# Reshaping a minibinder's interface with an Mce family protein

The binder covers a largely helical surface of an Mce family protein from *Gordonia amarae*, where alanines and leucines lie among polar and acidic side chains. Every structure here is computed, and each shift in binding is a prediction that no experiment has checked.

Target sequence: MLFTGNGDDDEAGRAQALAAATTGVTTMLTADPADAEGFADRVIGTSAGQRRDQLTAARDSLIDAARGLATPSTGNVIVAGLRSDPTDGDAEGSTAQALLVAEASDPELVGSTAQGDRITLSVRLLRTADGWRITGAVPVKAGS

Starting binder, 66 residues: MSEKLRRWKEVFEQMKKYGVSNKTILKFILDPVLSDLNLDSEEDFEKFLKDPEKYLKEYIERKKRQ

Backbone model:
Amino acid sequence: MLFTGNGDDDEAGRAQALAAATTGVTTMLTADPADAEGFADRVIGTSAGQRRDQLTAARDSLIDAARGLATPSTGNVIVAGLRSDPTDGDAEGSTAQALLVAEASDPELVGSTAQGDRITLSVRLLRTADGWRITGAVPVKAGS
Amino acid sequence: MSEKLRRWKEVFEQMKKYGVSNKTILKFILDPVLSDLNLDSEEDFEKFLKDPEKYLKEYIERKKRQ
């Protein structure tokens, strides 16, 4: 009984952090004028910390801008991996970093300045009481 | 409540007022580098309004060199 759950908690933390990073990045890259409120709520809901506060304060602007797009933006994650293991498994307060490669119709939405449809993101994650959420996502230079 | 959040709301409203495209507004809301941008000083806010694209490009380039 002394050693139960430790390996399971670490594996669950890694899997859940990657899933949260993948979902959050996909959401950020998928702005749909036909569901602008859903887009905004999903972007906010996959975030935590100061990032979530800032996106929440900008909710009306997110909706208005998404609603006004002439064509939907799309994106999908091709590759995702952890740069670091979670600091405390799947426990609340655990943090992790992930590296994601995504294809996007508008990679500039997440700060890409590279030509082409691909972007690489370094994603910071926090395990909240409700699960893993993104606290930061920054583009990294091509040449990986 | 953070003053950064209040200033960013003002920034997005000014972008809309000056006719900045919806895609560009989304870019600035979603770009995580901008979350560290401090537009509390009136001088920086005025520089931003004069040429938002130039200001943000220069800011992003400085952060990438760090």
């Amino acid at each position: 009984m002394l050693f139960t759950g430790n390996g399971d908690d670490d594996e669950a933390g890694r899997a859940q952090a990657l899933a949260a990073a993948t979902t959050g990045v996909t959401t950020m890259l998928t702005a749909d004028p036909a569901d602008a409120e859903g887009f905004a709520d999903r972007v906010i809901g996959t975030s935590a910390g100061q990032r979530r506060d800032q996106l929440t304060a900008a909710r009306d602007s997110l909706i208005d801008a998404a609603r006004g797009l002439a064509t939907p933006s799309t994106g999908n994650v091709i590759v995702a991996g952890l740069r670091s293991d979670p600091t405390d498994g799947d426990a609340e307060g655990s943090t992790a970093q992930a590296l994601l490669v995504a294809e996007a119709s508008d990679p500039e939405l997440v700060g890409s300045t590279a030509q082409g449809d691909r972007i690489t993101l370094s994603v910071r994650l926090l395990r909240t009481a409700d699960g893993w959420r993104i606290t930061g996502a920054v583009p990294v230079k091509a040449g990986s | 409540m953070s003053e950064k959040l209040r200033r960013w709301k003002e920034v997005f409203e000014q972008m809309k007022k000056y006719g900045v495209s919806n895609k560009t507004i989304l870019k600035f809301i979603l770009d995580p580098v901008l979350s560290d941008l401090n537009l509390d000083s009136e001088e920086d806010f005025e520089k931003f309004l004069k040429d938002p694209e130039k200001y943000l490009k220069e800011y992003i380039e400085r952060k990438k060199r760090q």

The binder's first helix rests L5, W8 and F12 along target D53, Q54 and A58. Its second helix sets I25, L26 and I29 against a nonpolar patch that includes target L62, A65, L69 and L109. Binder K16 and K23 form salt bridges with target D64 and D106. Each variant is built on the best design so far and compared with it, and all substitutions are in the binder.

## The second helix and its neighbors

The first variant changes K to R at position 16, S to P at position 21 and K to R at position 27. Predicted affinity is much higher. R27 lies against target E108 and L109, which the lysine only grazed, while R16 keeps the D64 salt bridge and adds packing. P21 makes no lasting contact. Arginine's longer reach may help, though no substitution can be credited alone. All three are carried forward.

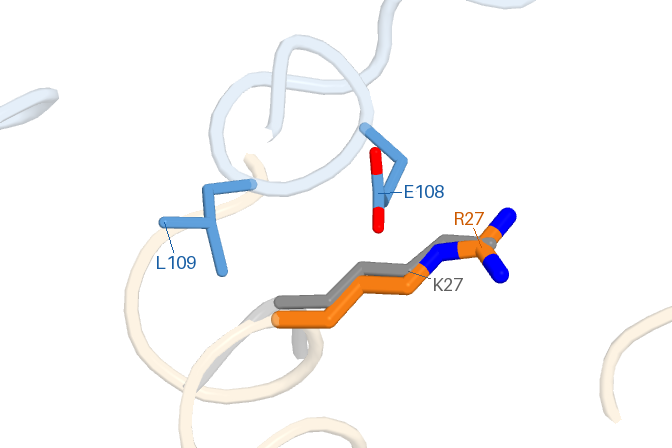
K to R at position 27 beside target E108 and L109, with the old side chain gray, the new one orange and target residues blue. Only one of the repeated predictions is pictured each time, with dashes for its possible hydrogen bonds; a bond that most other predictions lack is treated as absent in the text.

With L to H at position 26 and I to K at position 29, the binder is far less likely to bind, by the model, and has no reliable placement. L26 had covered target A65, A66, L69 and L109, and I29 had met A58, S61 and L62. Burying polar or charged groups on this oily patch is probably costly.

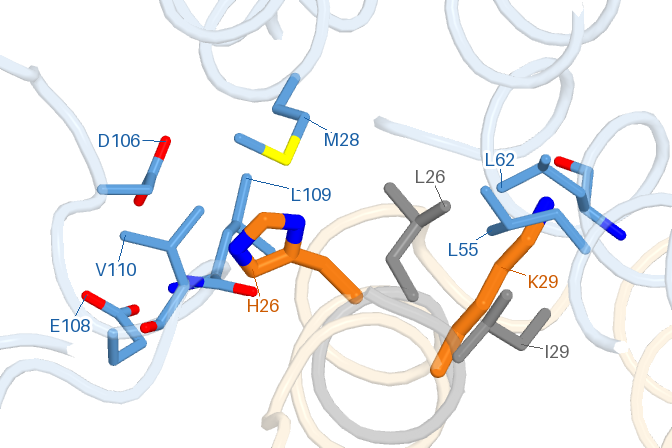
L to H at position 26 and I to K at position 29, overlaid on the earlier pose near target L62 and L109.

Combining R to E at position 27, L to P at position 30 and K to E at position 50 lowers predicted affinity sharply, leaving the docking uncertain. Glutamate could repel target E108, and proline could distort the helix where L30 touched target L109. Binder K50 had no stable contact.

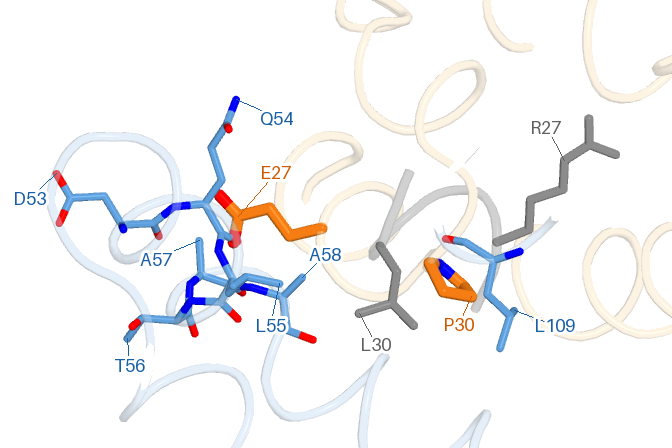
L to P at position 30 and R to E at position 27, overlaid on the earlier pose near target L55 and L109.

K to E at position 4 with P to I at position 32 also gives much lower predicted affinity and no dependable complex. K4 only brushed target Q50 and Q54, whereas P32 sat against A137. Proline's rigid ring may help shape the loop after the second helix.

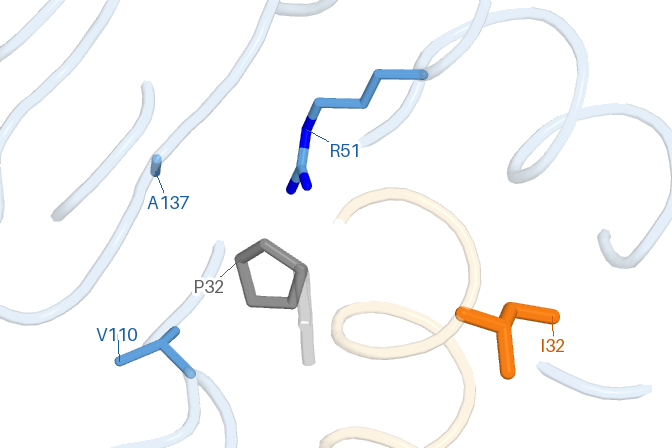
P to I at position 32, overlaid on the earlier pose near target R51, V110 and A137.

Next come R to K at position 27 and L to V at position 30. Binding is far less likely, by the model, and no clear pose emerges. The starting design docked with K27, so suspicion falls on valine, which is shorter than leucine, suits helices less well and may not reach target L109.

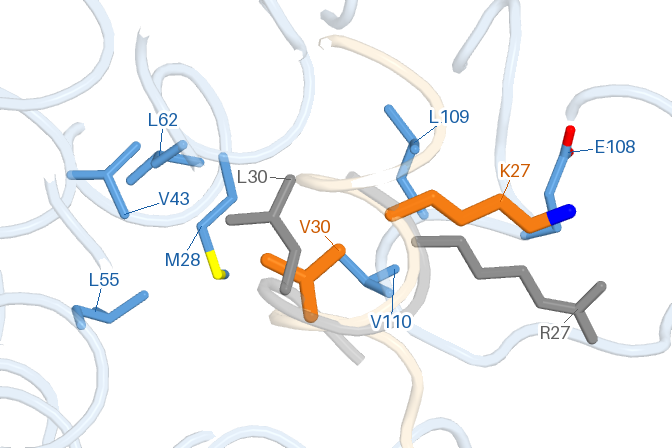
L to V at position 30 and R to K at position 27, overlaid on the earlier pose near target M28, E108 and L109.

Predicted affinity is much lower with E to K at position 10, K to E at position 23 and L to P at position 30. The binder cannot be placed with confidence. E10 had no regular partner, but E23 removes the charge that paired with target D106, and proline may again disturb the helix.

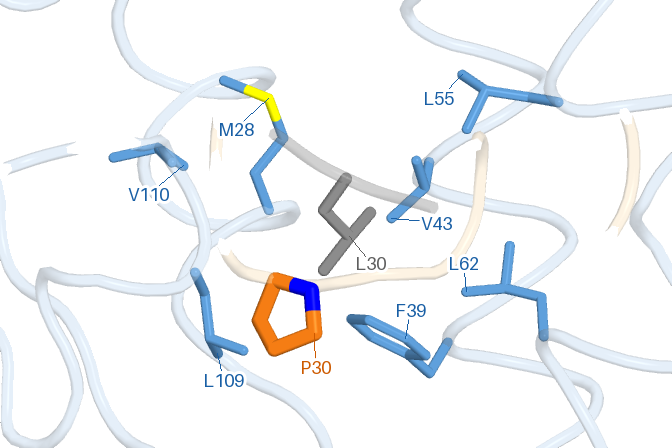
L to P at position 30, overlaid on the earlier pose near target M28, L62 and L109.

A variant with K to E at position 23, R to D at position 27 and P to M at position 32 is far less likely to bind, by the model, and lacks a trustworthy pose. Acids replace the basic residues facing target D106 and E108, making repulsion plausible, although losing the proline may matter too.

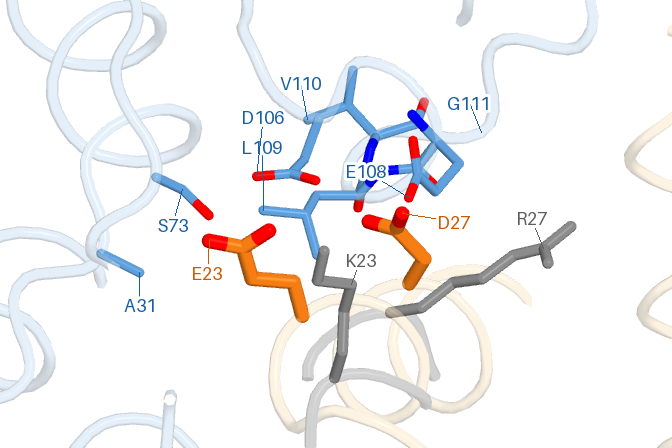
K to E at position 23 and R to D at position 27, overlaid on the earlier pose near target D106 and E108.

## Across both helices

For K to Q at position 9 with E to K at position 13, predicted affinity is lower. Q9 still touches target A57 and adds a hydrogen bond to its backbone, but binder W8 loses its bond to the Q54 backbone. K13 gives up a faint contact with target S61. These small exchanges do not clearly explain the decline.

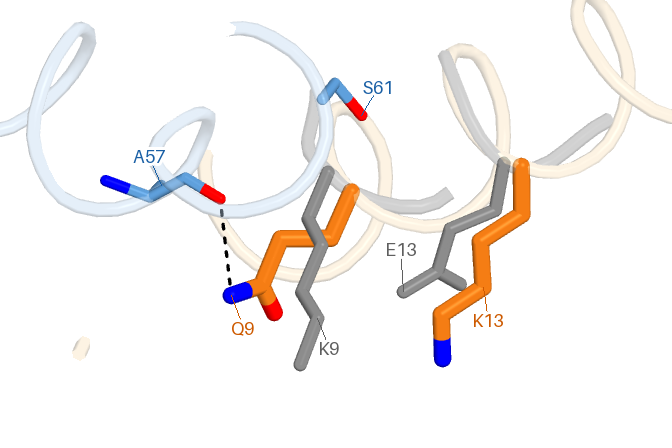
K to Q at position 9 and E to K at position 13, with target A57 and S61.

R to E at position 27 and L to P at position 30, now on their own, make binding far less likely, by the model, with no reliable docking. This pair suffices without the earlier change at position 50, though possible repulsion from target E108 cannot be separated from helix distortion.

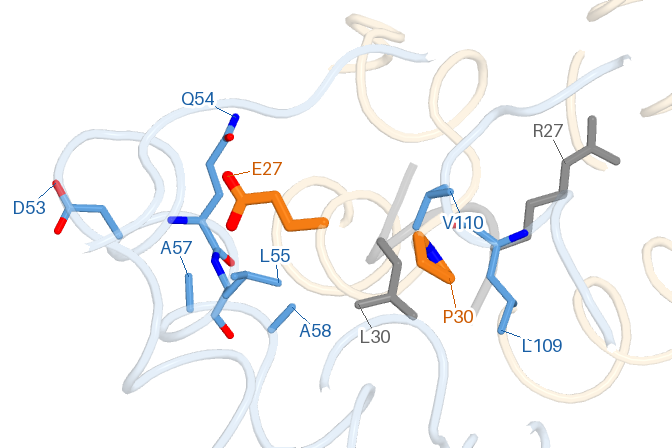
L to P at position 30 and R to E at position 27, overlaid on the earlier pose near target L109 and V110.

Pairing R to K at position 16 with P to M at position 32 sends predicted affinity far lower and leaves the pose unresolved. Lysine already bridged to target D64 in the starting design, so replacing the proline beside target A137 is the likelier cause.

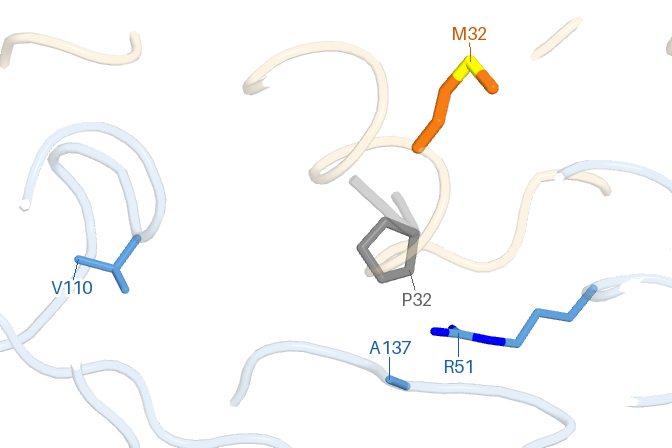
P to M at position 32, with target R51, V110 and A137.

With W to I at position 8 and F to H at position 12, the binder is less likely to bind, by the model. I8 still meets target Q54, but its side chain cannot donate tryptophan's hydrogen bond. H12 touches target A58 and S61, yet offers less nonpolar surface than phenylalanine. Binder K9 also leaves target A57. Either substitution could be responsible.

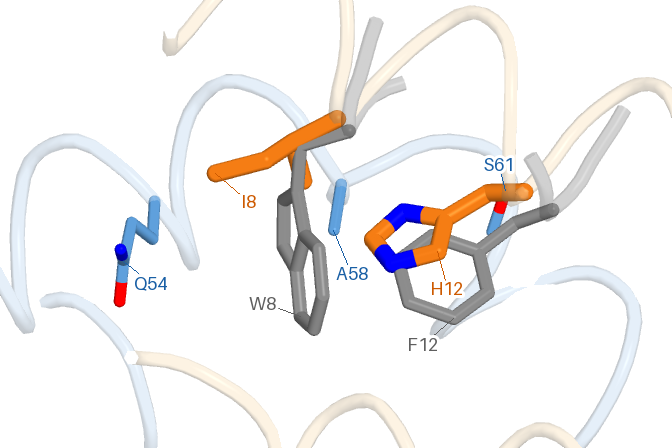
F to H at position 12 and W to I at position 8, with target Q54, A58 and S61.

## The loop and the helices around it

The substitutions D to F at position 31 and S to Y at position 35 give higher predicted affinity. D31 had only skimmed target L109, V110 and G111. F31 instead settles among target M28, I119, L121 and P139, a hydrophobic group that should suit a ring better than a charge. Y35 trades a backbone hydrogen bond to target Q54 for packing against it, and binder K23 gains a salt bridge to E108. Both substitutions are kept, and the gain belongs to the pair.

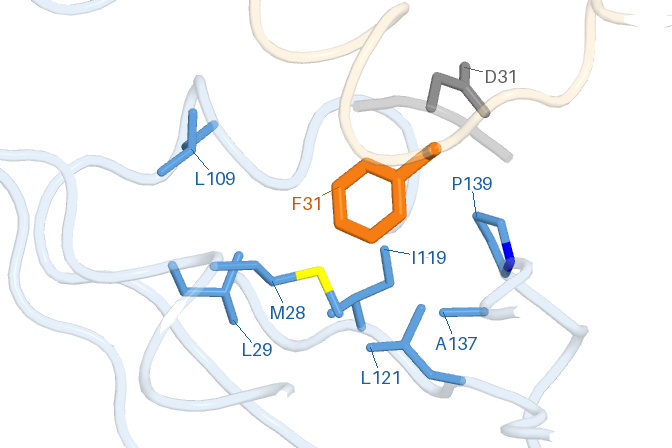
D to F at position 31, with target M28, I119, L121 and P139.

Changing L to K at position 5 and K to R at position 23 makes predicted affinity much lower. K5 forms a salt bridge with target D60 but abandons leucine's packing on D53, Q54 and A57. R23 keeps the bridge to target D106, losing the one to E108 and the contact with L69. Binder R16 also loses its bridge to D64. The new charge pair apparently cannot repay these losses.

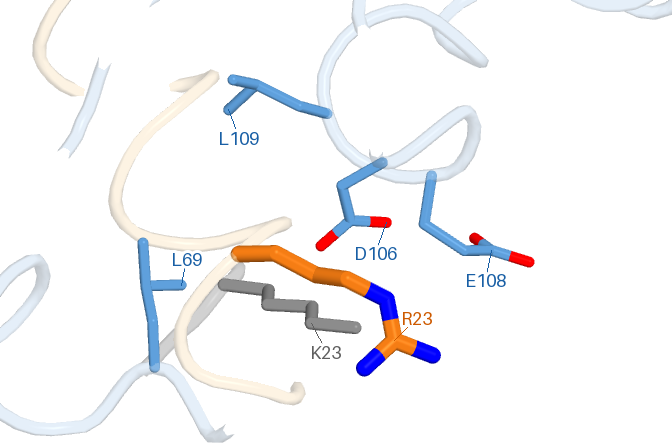
K to R at position 23, with target L69, D106, E108 and L109.

Predicted affinity is about the same after V to D at position 33, L to V at position 34 and L to F at position 39. Position 33 merely shifts a glancing contact from target P139 to V138, and the others stay clear of the target, which may explain the tolerance. This variant is not retained.

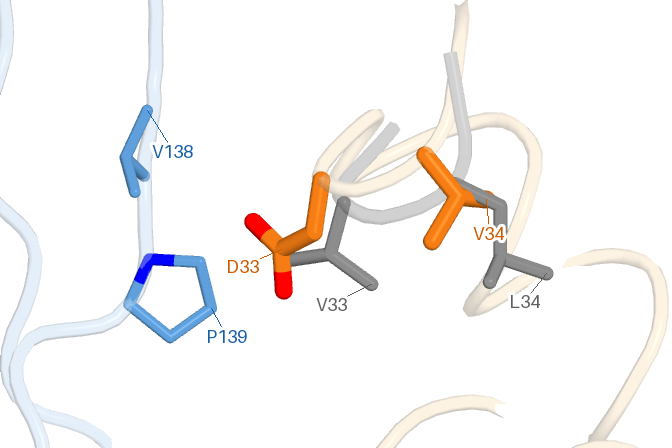
V to D at position 33 and L to V at position 34, with target V138 and P139.

L to P at position 37 with L to F at position 39 makes binding less likely, by the model. Neither position steadily touches the target before or after. Binder P32 loses contact with target Q54 while other contacts form, so proline may be reshaping the loop, but the cause is unclear.

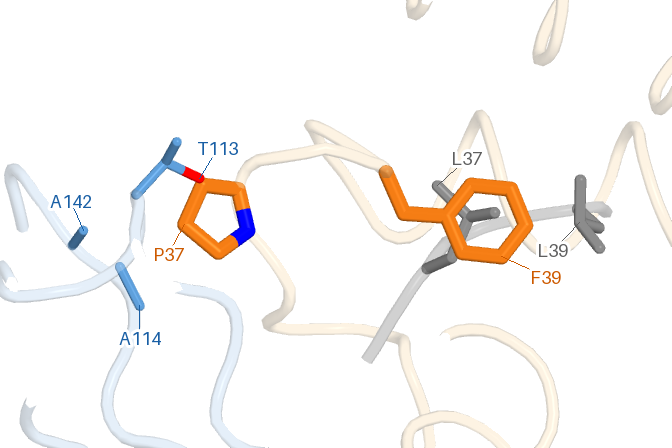
L to P at position 37 and L to F at position 39, with the old binder overlaid on the new pose near target T113, A114 and A142.

When R to K at position 27, L to P at position 30 and Y to S at position 35 are combined, predicted affinity is far lower and the binder shifts. K27 loses arginine's hydrogen bond to the target E108 backbone. P30 lies by target V138 and P139, whereas L30 touched M28 and made a backbone hydrogen bond to R51. S35 lacks tyrosine's contact with Q54. Helix distortion would fit this and the other P30 variants.

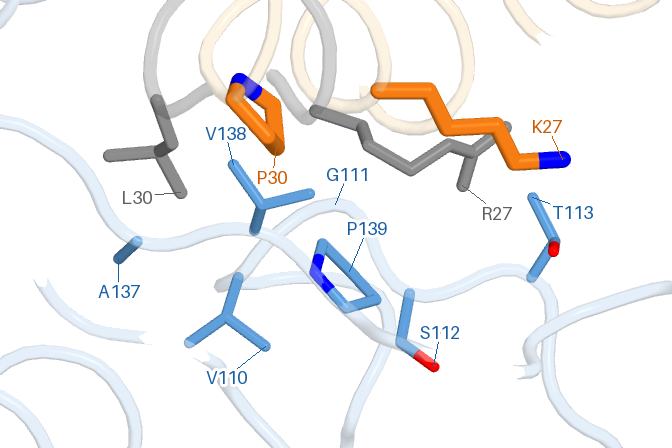
L to P at position 30 and R to K at position 27, with the old binder overlaid on the new pose near target G111, T113, V138 and P139.

With L to F at position 39 and Y to H at position 59, predicted affinity is higher, and both are kept. Neither position has a lasting target contact. Binder R27 gains packing on target L109 while N22 loses its hydrogen bond to the G68 backbone, which hardly explains the improvement. Binder F39 also appeared in an unchanged and a poorer variant, so it cannot simply take the credit.

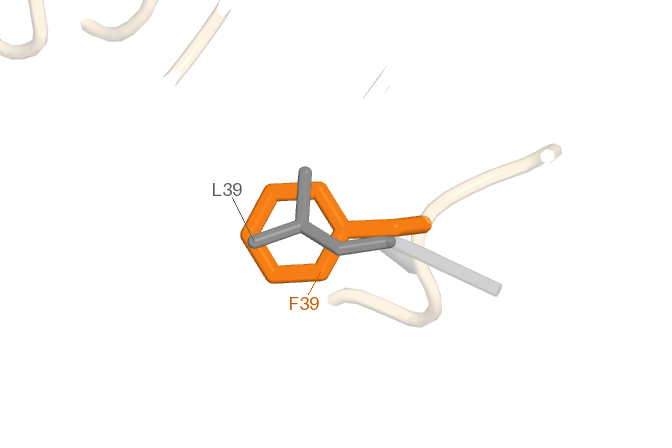
L to F at position 39, with no target residue near enough to draw.

## The whole interface

That last variant is the best overall, with a confidently modelled interface and much higher predicted affinity than the start. It carries the substitutions R16, P21, R27, F31, Y35, F39 and H59.

Final binder: MSEKLRRWKEVFEQMRKYGVPNKTILRFILFPVLYDLNFDSEEDFEKFLKDPEKYLKEHIERKKRQ

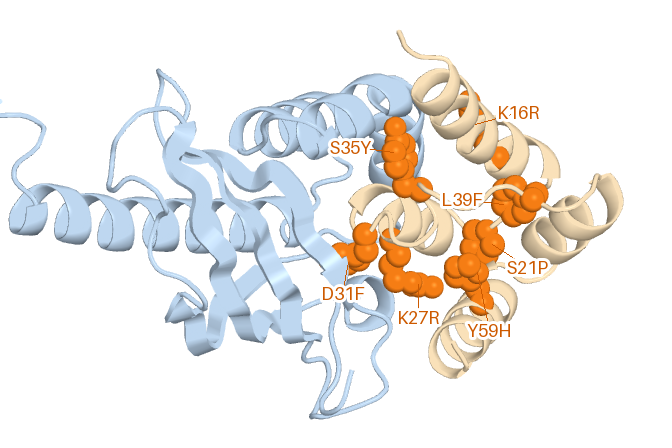
The final complex, with the target pale blue, the binder pale orange and side chains that differ from the start as orange spheres.

The predictions favor a hydrophobic center: binder L26 against target F39, L69 and L109, I29 against A58 and L62, and L30 against M28. Binder F31 extends it toward target I119, L121 and P139, with P32 preserved beside it and Y35 over target Q50 and Q54. Along the first helix, they favor nonpolar L5 and aromatic W8 and F12 over the target stretch from D53 to S61. The acidic rim suits positive side chains: binder R16 at target D64, K23 between D106 and E108, and R27 at E108's backbone.

Since the substitutions came in groups, the cautions are inferences. The predictions argue against polar or charged residues at binder positions 5, 26 and 29, acids at 23 and 27, proline or valine at 30, and replacing the proline at 32.